# Computed side-chain replacements in a three-helix minibinder against a bacterial CBS domain-containing protein

## Target and site

The target was a CBS domain-containing protein from Bacteria; the sequence used may be one domain of it. CBS domains usually occur in pairs, and many bind adenosine nucleotides.

Target sequence: MLVENVMTPKEKLIVISPMSTVREALKLMKEHKVRSVIVDKNTEDGAYGLLTFKNILQSIVAEDGDIDLLNVYDIATTPAFSVSAKLDVKYAAKMMVQNSIKRLLVIDNNELYGILTMTDIIGILMDSVE

The site combined an apolar patch on the target's helices (Leu26, Met29, Phe53, Leu57, Ile60, Val61) with basic residues (Arg23, Lys27, Lys30, Arg35, Lys54, Lys102) and a loop, Asp64 to Ile67. The binder was a 70-residue minibinder that met this surface mainly through its second and third helices and the loop between them.

Starting design: EEEEEKEEEKKELKEQVKELVKNGKKMSKKEFIKKLKELLKKAERLNGDDDDDEIEDELIEAVKEYFDYQ

The predicted pose of the binder on its target:
């Protein structure tokens, strides 16, 4: 079973500009009821990032920050951890557990295909126990 | 004993975060950030390499309340 068969596809993902402020990010995350958003590439050769509540909290503390003055690109995890859509999901799950990673972007040829979460992996394992 | 002490500290952390949500807006920015830093460090120590979604959500709520973000 491949990552692409179990991932959340990019059409369902929330993507934010790296030039957005933290206030804009928080608003978007509340509106869509998500705890993380994908940070778009600045350039074709750039990398996708991941912005989480933890990133936001840490940046406010570290920068003595104002949510109107902090930009997403300054605080997001870029490049985000990622795997190929063609990877066997068992290897992706192993990597996530061993490295305490909750979210992996699915990227091939520097193009975003989706996101894989530990919840997605658990759902597949639970369905297969029949 | 050590595990029981950590559980007591987690209880205290939850109460402190609730207090920050309720009263943070009355603080100066410097005081608010200092308290946020203190609570975030405590959360990281108590949870190790795991996140505590409930604590993070409440800390984000405190940030939203402080910056008048609705």
């Amino acid at each position: 079973m491949l990552v692409e068969n179990v991932m959340t596809p990019k059409e369902k993902l929330i993507v934010i500009s790296p030039m957005s402020t933290v206030r804009e990010a928080l608003k978007l995350m509340k509106e869509h009821k998500v705890r993380s958003v994908i940070v778009d590439k600045n350039t074709e050769d750039g990398a996708y990032g991941l912005l989480t509540f933890k990133n936001i909290l840490q940046s406010i503390v570290a920068e003595d920050g104002d949510i109107d003055l902090l930009n997403v690109y300054d605080i997001a995890t870029t490049p985000a951890f990622s795997v190929s859509a063609k990877l066997d999901v068992k290897y992706a799950a192993k990597m996530m557990v061993q490295n305490s990673i909750k979210r992996l972007l699915v990227i091939d040829n520097n193009e975003l295909y989706g996101i894989l979460t530990m919840t997605d992996i658990i759902g597949i394992l639970m369905d297969s126990v029949e | 004993e050590e595990e029981e002490e950590k559980e007591e500290e987690k209880k205290e952390l939850k109460e402190q975060v609730k207090e920050l949500v309720k009263n943070g807006k009355k603080m100066s920015k410097k005081e608010f950030i200092k308290k946020l830093k203190e609570l975030l460090k405590k959360a990281e120590r108590l949870n190790g390499d795991d996140d505590d979604d409930e604590i993070e959500d409440e800390l984000i709520e405190a940030v939203k309340e402080y910056f008048d973000y609705q």

All structures and binding outcomes reported here were computed; none was measured. Each variant was compared with the parent, the best design up to that point.

## Glu38Lys, Leu40Val and Phe67Tyr

This variant combined replacements at Glu38 and Leu40 in helix 2 and Phe67 in helix 3. It was predicted to destabilize the complex, so the starting design remained the parent. Residue 38 had no steady target contact before or after. Val40 kept Leu57 but lost Gln58, while Tyr67 gained a side-chain hydrogen bond to the backbone of Gly65 and lost its own backbone's bond to Arg23. These mixed changes do not identify the cause.

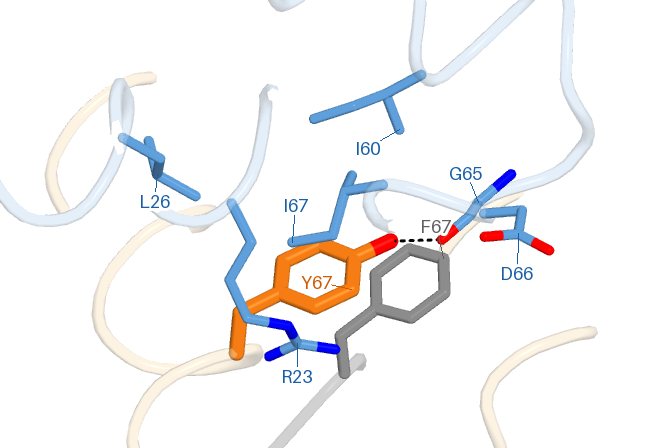
Phe67Tyr, with the old side chain in gray, the new one in orange and target residues, including Arg23, Gly65 and Ile67, in blue. Dashes in these pictures mark polar contacts in a single prediction; the text goes by what most predictions agree on, which may be fewer bonds.

## Ile33Asn and Val63Ile

Ile33Asn in helix 2 was paired with Val63Ile in helix 3. The variant ranked far worse in the computed comparison, and the parent was kept. In the parent, Ile33 lay against Asp64 and Val63 against Ile60. The variant's placement was too uncertain for its contacts to be read. Asparagine's polarity at an apolar contact may have contributed, though the pair was not separated.

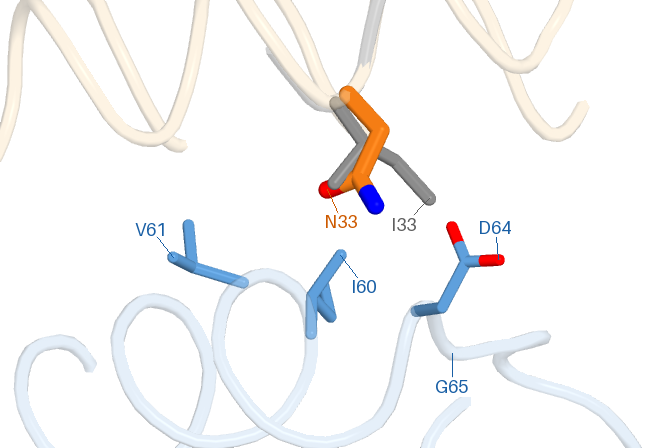
Ile33Asn, with the variant laid onto the earlier design's pose, near target residues Ile60, Val61, Asp64 and Gly65.

## Asp49Leu, Lys64Ala and Tyr69Asn

Here the replacements fell in the loop (Asp49) and in helix 3 (Lys64 and Tyr69). The variant was predicted to stabilize the complex, and all three were carried forward. Leu49 gave up a hydrogen bond to Ser100 for a marginal contact with Leu57. Asn69 lost all of Tyr69's contacts with Arg23, Leu26 and Lys27. Ala64, however, packed against Leu26 and Lys30, where removing a lysine probably relieved like-charge repulsion. The individual contributions remain unresolved.

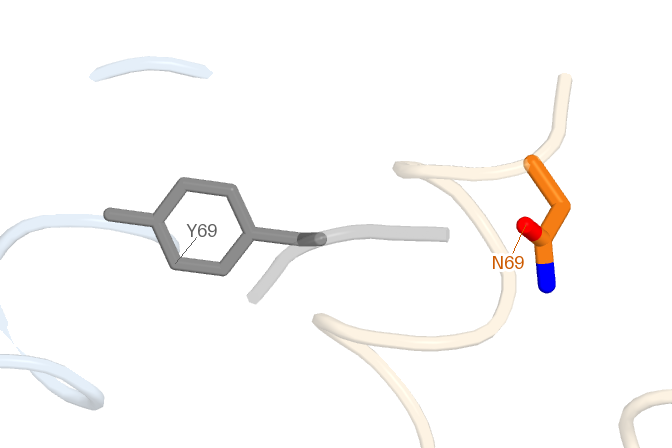
Tyr69Asn, with the old binder laid onto the new pose; no target residue is close enough to be drawn.

## Lys29Asn, Leu40Trp and Asp57Asn

Two helix 2 replacements, Lys29Asn and Leu40Trp, were joined to Asp57Asn in helix 3. The complex was predicted to be strongly destabilized, and the parent stayed in place. Asn29 made only slight contact with Asp64 and Gly65. Trp40 reached Lys54, Leu57 and Gln58 but lost Val61. Asn57 still touched Arg35 but, being neutral, could not keep the salt bridge, a plausible part of the penalty.

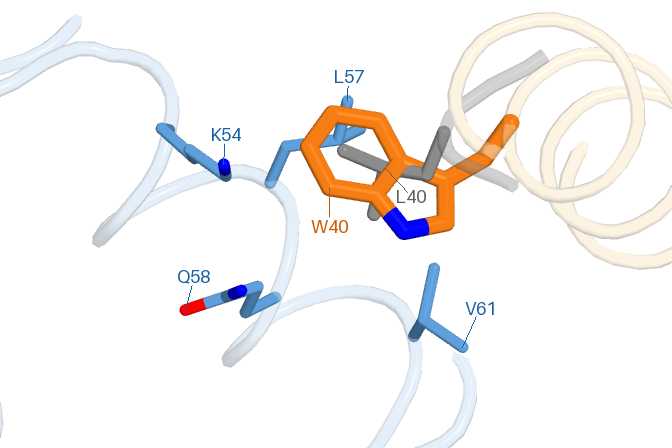
Leu40Trp, with target residues Lys54, Leu57, Gln58 and Val61.

## Lys29Arg and Leu40Val

Both replacements were in helix 2. The variant ranked worse by prediction and was not carried forward. Arg29 retained the parent's contact with Gly65. Val40 kept Leu57 but lost Gln58 and Val61, and Asn47's backbone hydrogen bond to Lys102 also disappeared. The smaller valine covered less of the target, but the contacts do not show which change was costly.

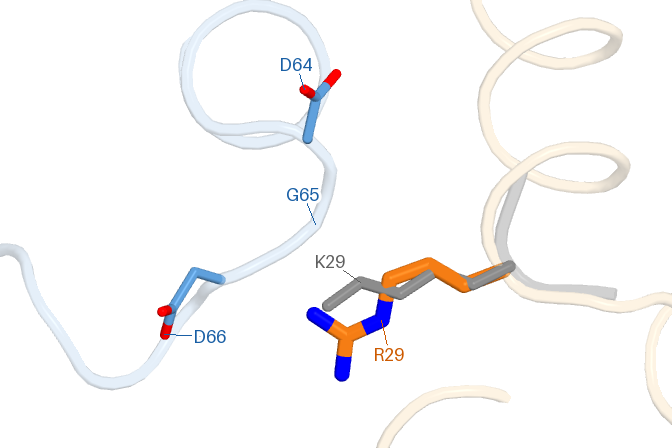
Lys29Arg, with target residues Asp64, Gly65 and Asp66.

## Asp53Ser, Asp57Glu and Asp68Ile

Three acidic residues of helix 3 were replaced together. Predicted binding was about the same, so the parent was retained. Ser53 and Glu57 both still packed on Arg35, but neither formed the salt bridge its predecessor had made. Ile68 exchanged a salt bridge with Lys30 for packing on Leu26 and Lys27 and a backbone hydrogen bond to Arg23. That added apolar contact may have offset the lost charge pairing.

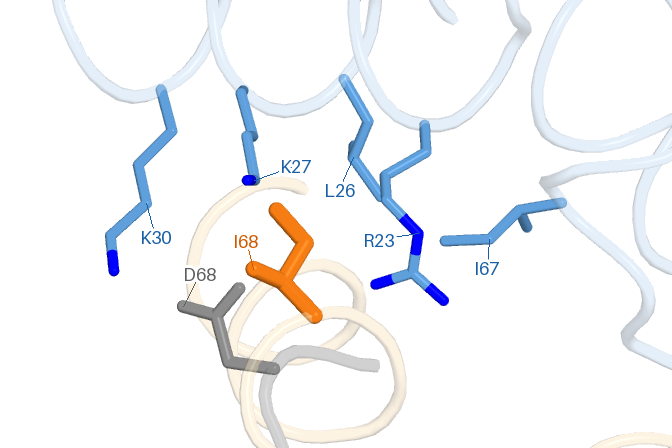
Asp68Ile, with target residues Arg23, Leu26, Lys27, Lys30 and Ile67.

## Lys11Glu and Val21Ala

Both positions were in helix 1. No clear change in stability was predicted, and the parent was unchanged. Neither residue had a steady target contact before or after replacement, which probably explains the neutral result. Elsewhere, Asp50 exchanged a salt bridge with Arg103 for one with Lys54, and Glu56 lost its salt bridge with Arg35.

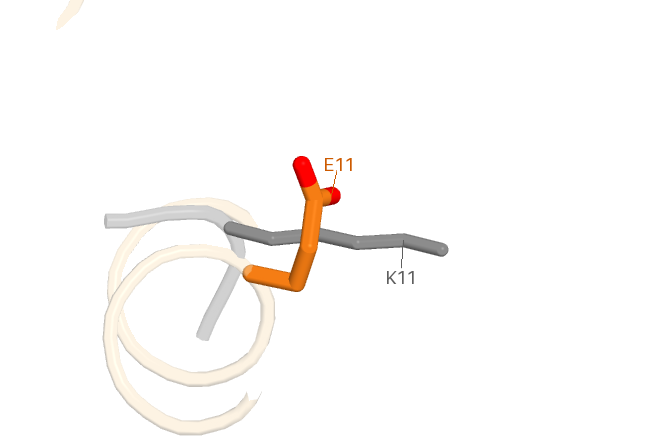
Lys11Glu, with no target residue close enough to be drawn.

## Leu49Ile and Asp51Glu

These two replacements were in the loop before helix 3. The variant was predicted to stabilize the complex, and both became part of the parent. Ile49 packed on Lys54 and Leu57, whereas Leu49 had only grazed Leu57. Glu51 preserved the salt bridge with Lys102. Lys37 also gained a salt bridge with Asp64, although Glu44 lost its hydrogen bond to Gln58. The fuller apolar contact at residue 49 is a likely contributor.

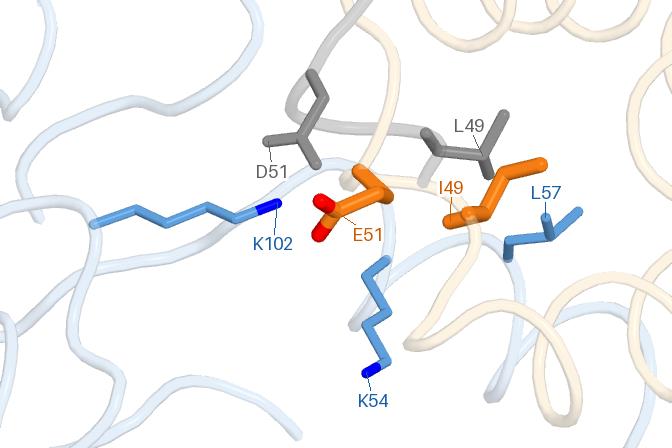
Leu49Ile and Asp51Glu, with target residues Lys54, Leu57 and Lys102.

## Lys29Arg, Leu40Val and Phe67Tyr

This variant placed two replacements in helix 2 and one in helix 3. It was predicted to bind about as well as the parent, which was kept. Arg29 added a side-chain hydrogen bond to the backbone of Gly65. Val40 retained Leu57 but not Val61. Tyr67 preserved the backbone bond to Arg23, reached Leu26 and bonded through its side chain to the backbone of Gly65. The contacts do not explain why these gains brought no overall benefit.

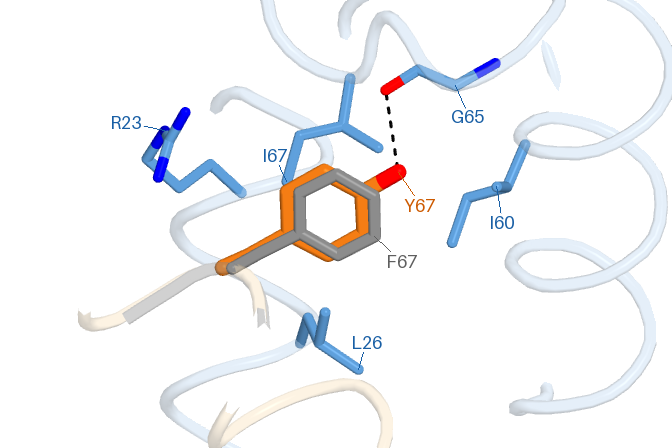
Phe67Tyr, with target residues Arg23, Leu26, Ile60, Gly65 and Ile67.

## Asp57Trp and Ile60Asn

Both replacements were in helix 3. The variant ranked far worse by prediction, leaving the parent unchanged. Trp57 packed on Arg35 but could not supply the negative charge for the former salt bridge. Asn60 kept Phe53 and lost Met29 and Arg35. Placing a polar side chain at this largely apolar contact probably hurt, although the two effects cannot be separated.

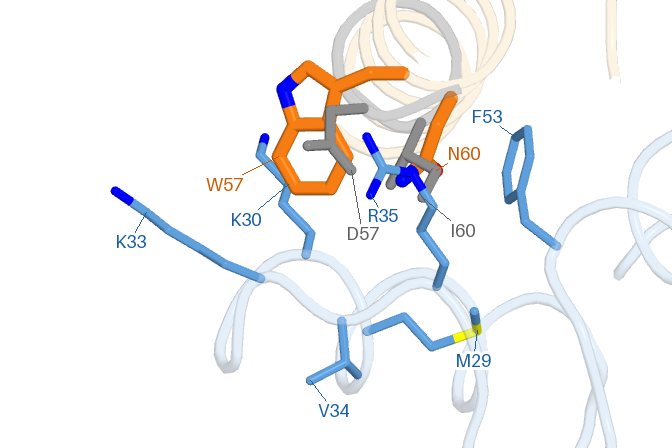
Ile60Asn and Asp57Trp, with target residues including Met29, Arg35 and Phe53.

## Lys37Ile, Asp53Asn and Glu61Asp

Lys37Ile in helix 2 was tested with Asp53Asn and Glu61Asp in helix 3. A large destabilization was predicted, and none of the three was adopted. Ile37 still packed on Val61 but lost the salt bridge with Asp64. Asn53 stayed against Arg35, also without its salt bridge, while residue 61 remained at the edge of Lys30. Loss of the positive charge opposite Asp64 may have contributed; Ile49 also lost its contacts with Lys54 and Leu57.

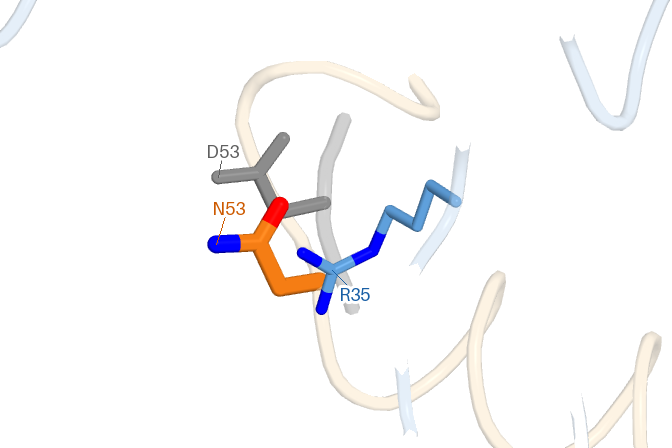
Asp53Asn, with target residue Arg35.

## Asp50Glu and Glu61Arg

The loop replacement Asp50Glu accompanied Glu61Arg in helix 3. The variant was predicted to destabilize the complex, and the parent was retained. Asp50 had engaged Lys102 through a salt bridge, packing and a backbone hydrogen bond; Glu50 packed on Lys54 instead. Arg61 had no steady contact, and its positive charge was probably unfavorable near Lys30. The trial did not isolate either effect.

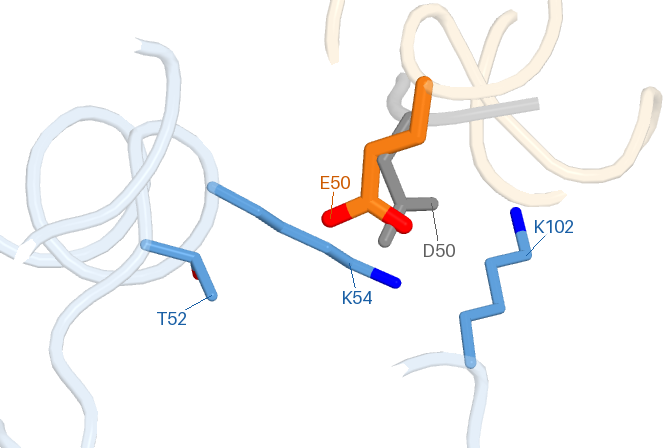
Asp50Glu, with target residues Thr52, Lys54 and Lys102.

## Leu40Val, Glu51Asp and Phe67Tyr

This variant changed helix 2, the loop and helix 3. It ranked better by prediction, and all three replacements were carried forward. Val40 still packed on Leu57 but lost Val61, and Asp51 only skimmed Lys102, where Glu51 had formed a salt bridge. Tyr67 kept its backbone hydrogen bond to Arg23, added Leu26 to its packing and formed a side-chain bond to the backbone of Gly65. Tyrosine's combination of aromatic surface and polarity may have helped, but no replacement was tested alone.

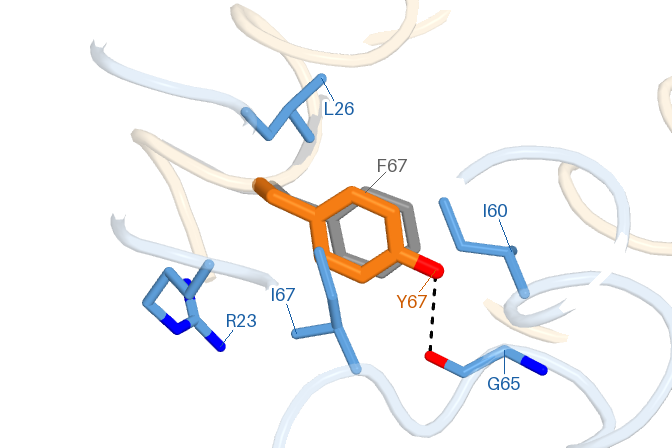
Phe67Tyr, with target residues Arg23, Leu26, Ile60, Gly65 and Ile67.

## Ala43Gly, Ala64Gly and Asp68Glu

Ala43Gly lay in helix 2, and the other two replacements in helix 3. The variant was predicted to be less stable than the parent and was set aside. Residue 43 had no steady contact in either design. Gly64 made only marginal contact with Leu26 and Lys30, consistent with the loss of alanine's small apolar side chain. Glu68 preserved the salt bridge with Lys30, but Glu65 lost its own.

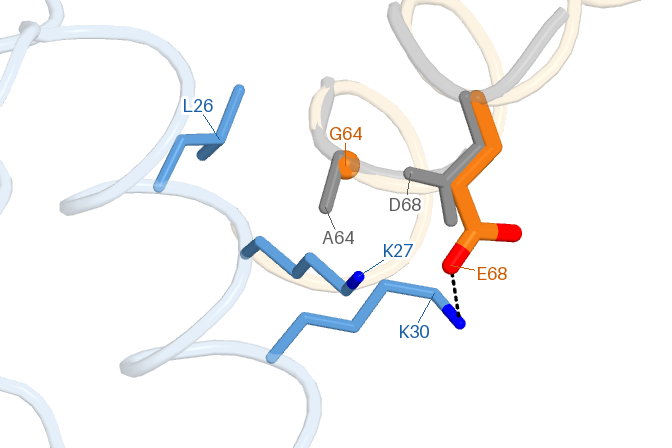
Ala64Gly and Asp68Glu, with target residues Leu26, Lys27 and Lys30.

## Leu36Arg, Glu61Arg and Glu65Ala

One replacement in helix 2 was combined with two in helix 3. The variant ranked far worse by prediction, and the parent stood. Leu36 had packed on Leu57, Glu61 on Lys30, and Glu65 had formed a salt bridge with Lys30. The new arrangement was not modelled reliably enough to interpret its contacts. Removing two negative charges near Lys30 was probably unfavorable, but the share due to Leu36Arg is unknown.

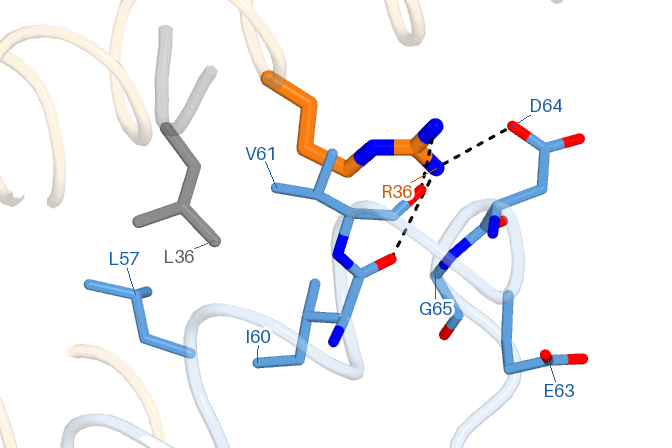
Leu36Arg, with target residues including Leu57, Ile60, Val61 and Asp64.

## Val40Tyr, Asp53Leu and Val63Ile

Val40Tyr in helix 2 was tested alongside Asp53Leu and Val63Ile in helix 3. The complex was predicted to be destabilized, and the parent was kept. Tyr40 gained packing on Gln58 and Val61 and a hydrogen bond to Gln58. Against this, Leu53 lost the salt bridge with Arg35, as expected for an uncharged side chain, and Ile63 kept Phe53 but lost Leu26. The separate costs are unresolved.

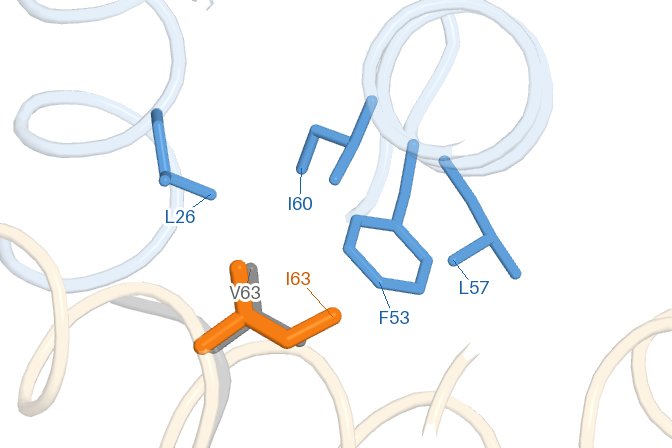
Val63Ile, with target residues Leu26, Phe53, Leu57 and Ile60.

## Gly24Ala and Lys29Arg

Gly24Ala in helix 1 was paired with Lys29Arg in helix 2. The variant ranked worse by prediction and was not adopted. Residue 24 had no steady target contact before or after. Arg29 gained side-chain hydrogen bonds to the backbone of Asp64 and Gly65 and packed on Asp66 as well as Gly65. The contacts therefore do not account for the decline.

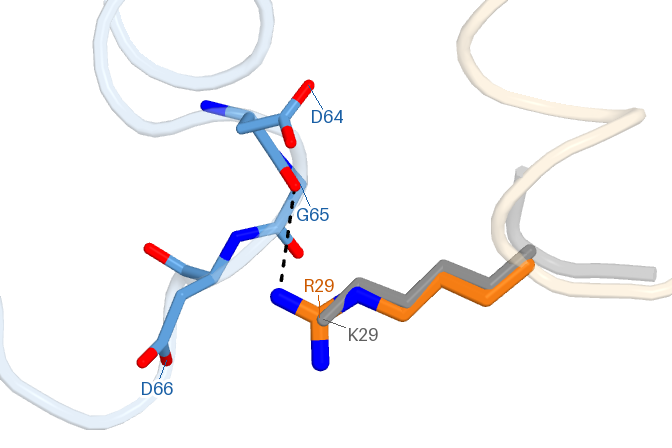
Lys29Arg, with target residues Asp64, Gly65 and Asp66.

## Best design

The best design was the variant that introduced Leu40Val, Glu51Asp and Phe67Tyr. Relative to the starting design, it carried Leu40Val, Asp49Ile, Lys64Ala, Phe67Tyr and Tyr69Asn; residue 51 had returned to aspartate. It was predicted to bind far better than the starting design.

Best design sequence: EEEEEKEEEKKELKEQVKELVKNGKKMSKKEFIKKLKELVKKAERLNGIDDDDEIEDELIEAVAEYYDNQ

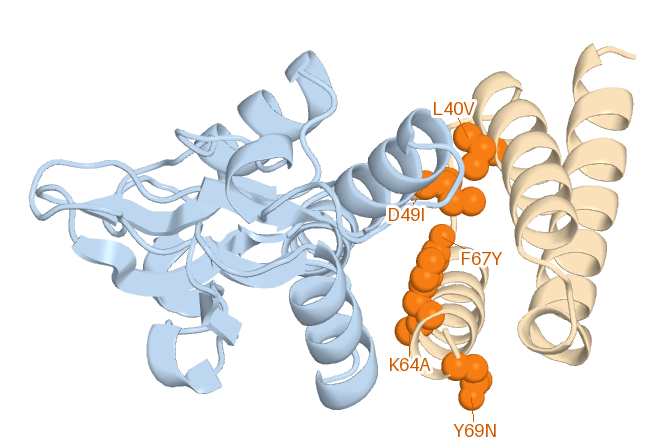
The whole final complex, with the target in pale blue, the binder in pale orange and side chains that differ from the start as orange spheres.

## What this target wants from a binder

The predictions favored an apolar core flanked by matched charges. Leu36, Val40 and Ile49 met Leu57, while Ile60 and Val63 covered the patch around Phe53. Polar or charged replacements at residues 33, 36 and 60 appeared only in variants that ranked far worse, always with other changes. Larger side chains at residue 40 did not help in the combinations tested.

Acidic side chains suited the basic rim: Asp53 and Asp57 faced Arg35, while Glu61, Glu65 and Asp68 faced Lys30. The evidence was strongest against arginine at residue 61, which appeared in two lower-ranked variants. Residues 53 and 68 were less clear-cut, since a combined loss of their charges was once tolerated. Lys37 complemented Asp64, and Lys29 was never improved upon.

Alanine at residue 64 was favored over lysine or glycine, and tyrosine at residue 67 was promising but dependent on its companions. More contacts did not guarantee a better prediction, and because the replacements were tested in groups, these preferences remain provisional.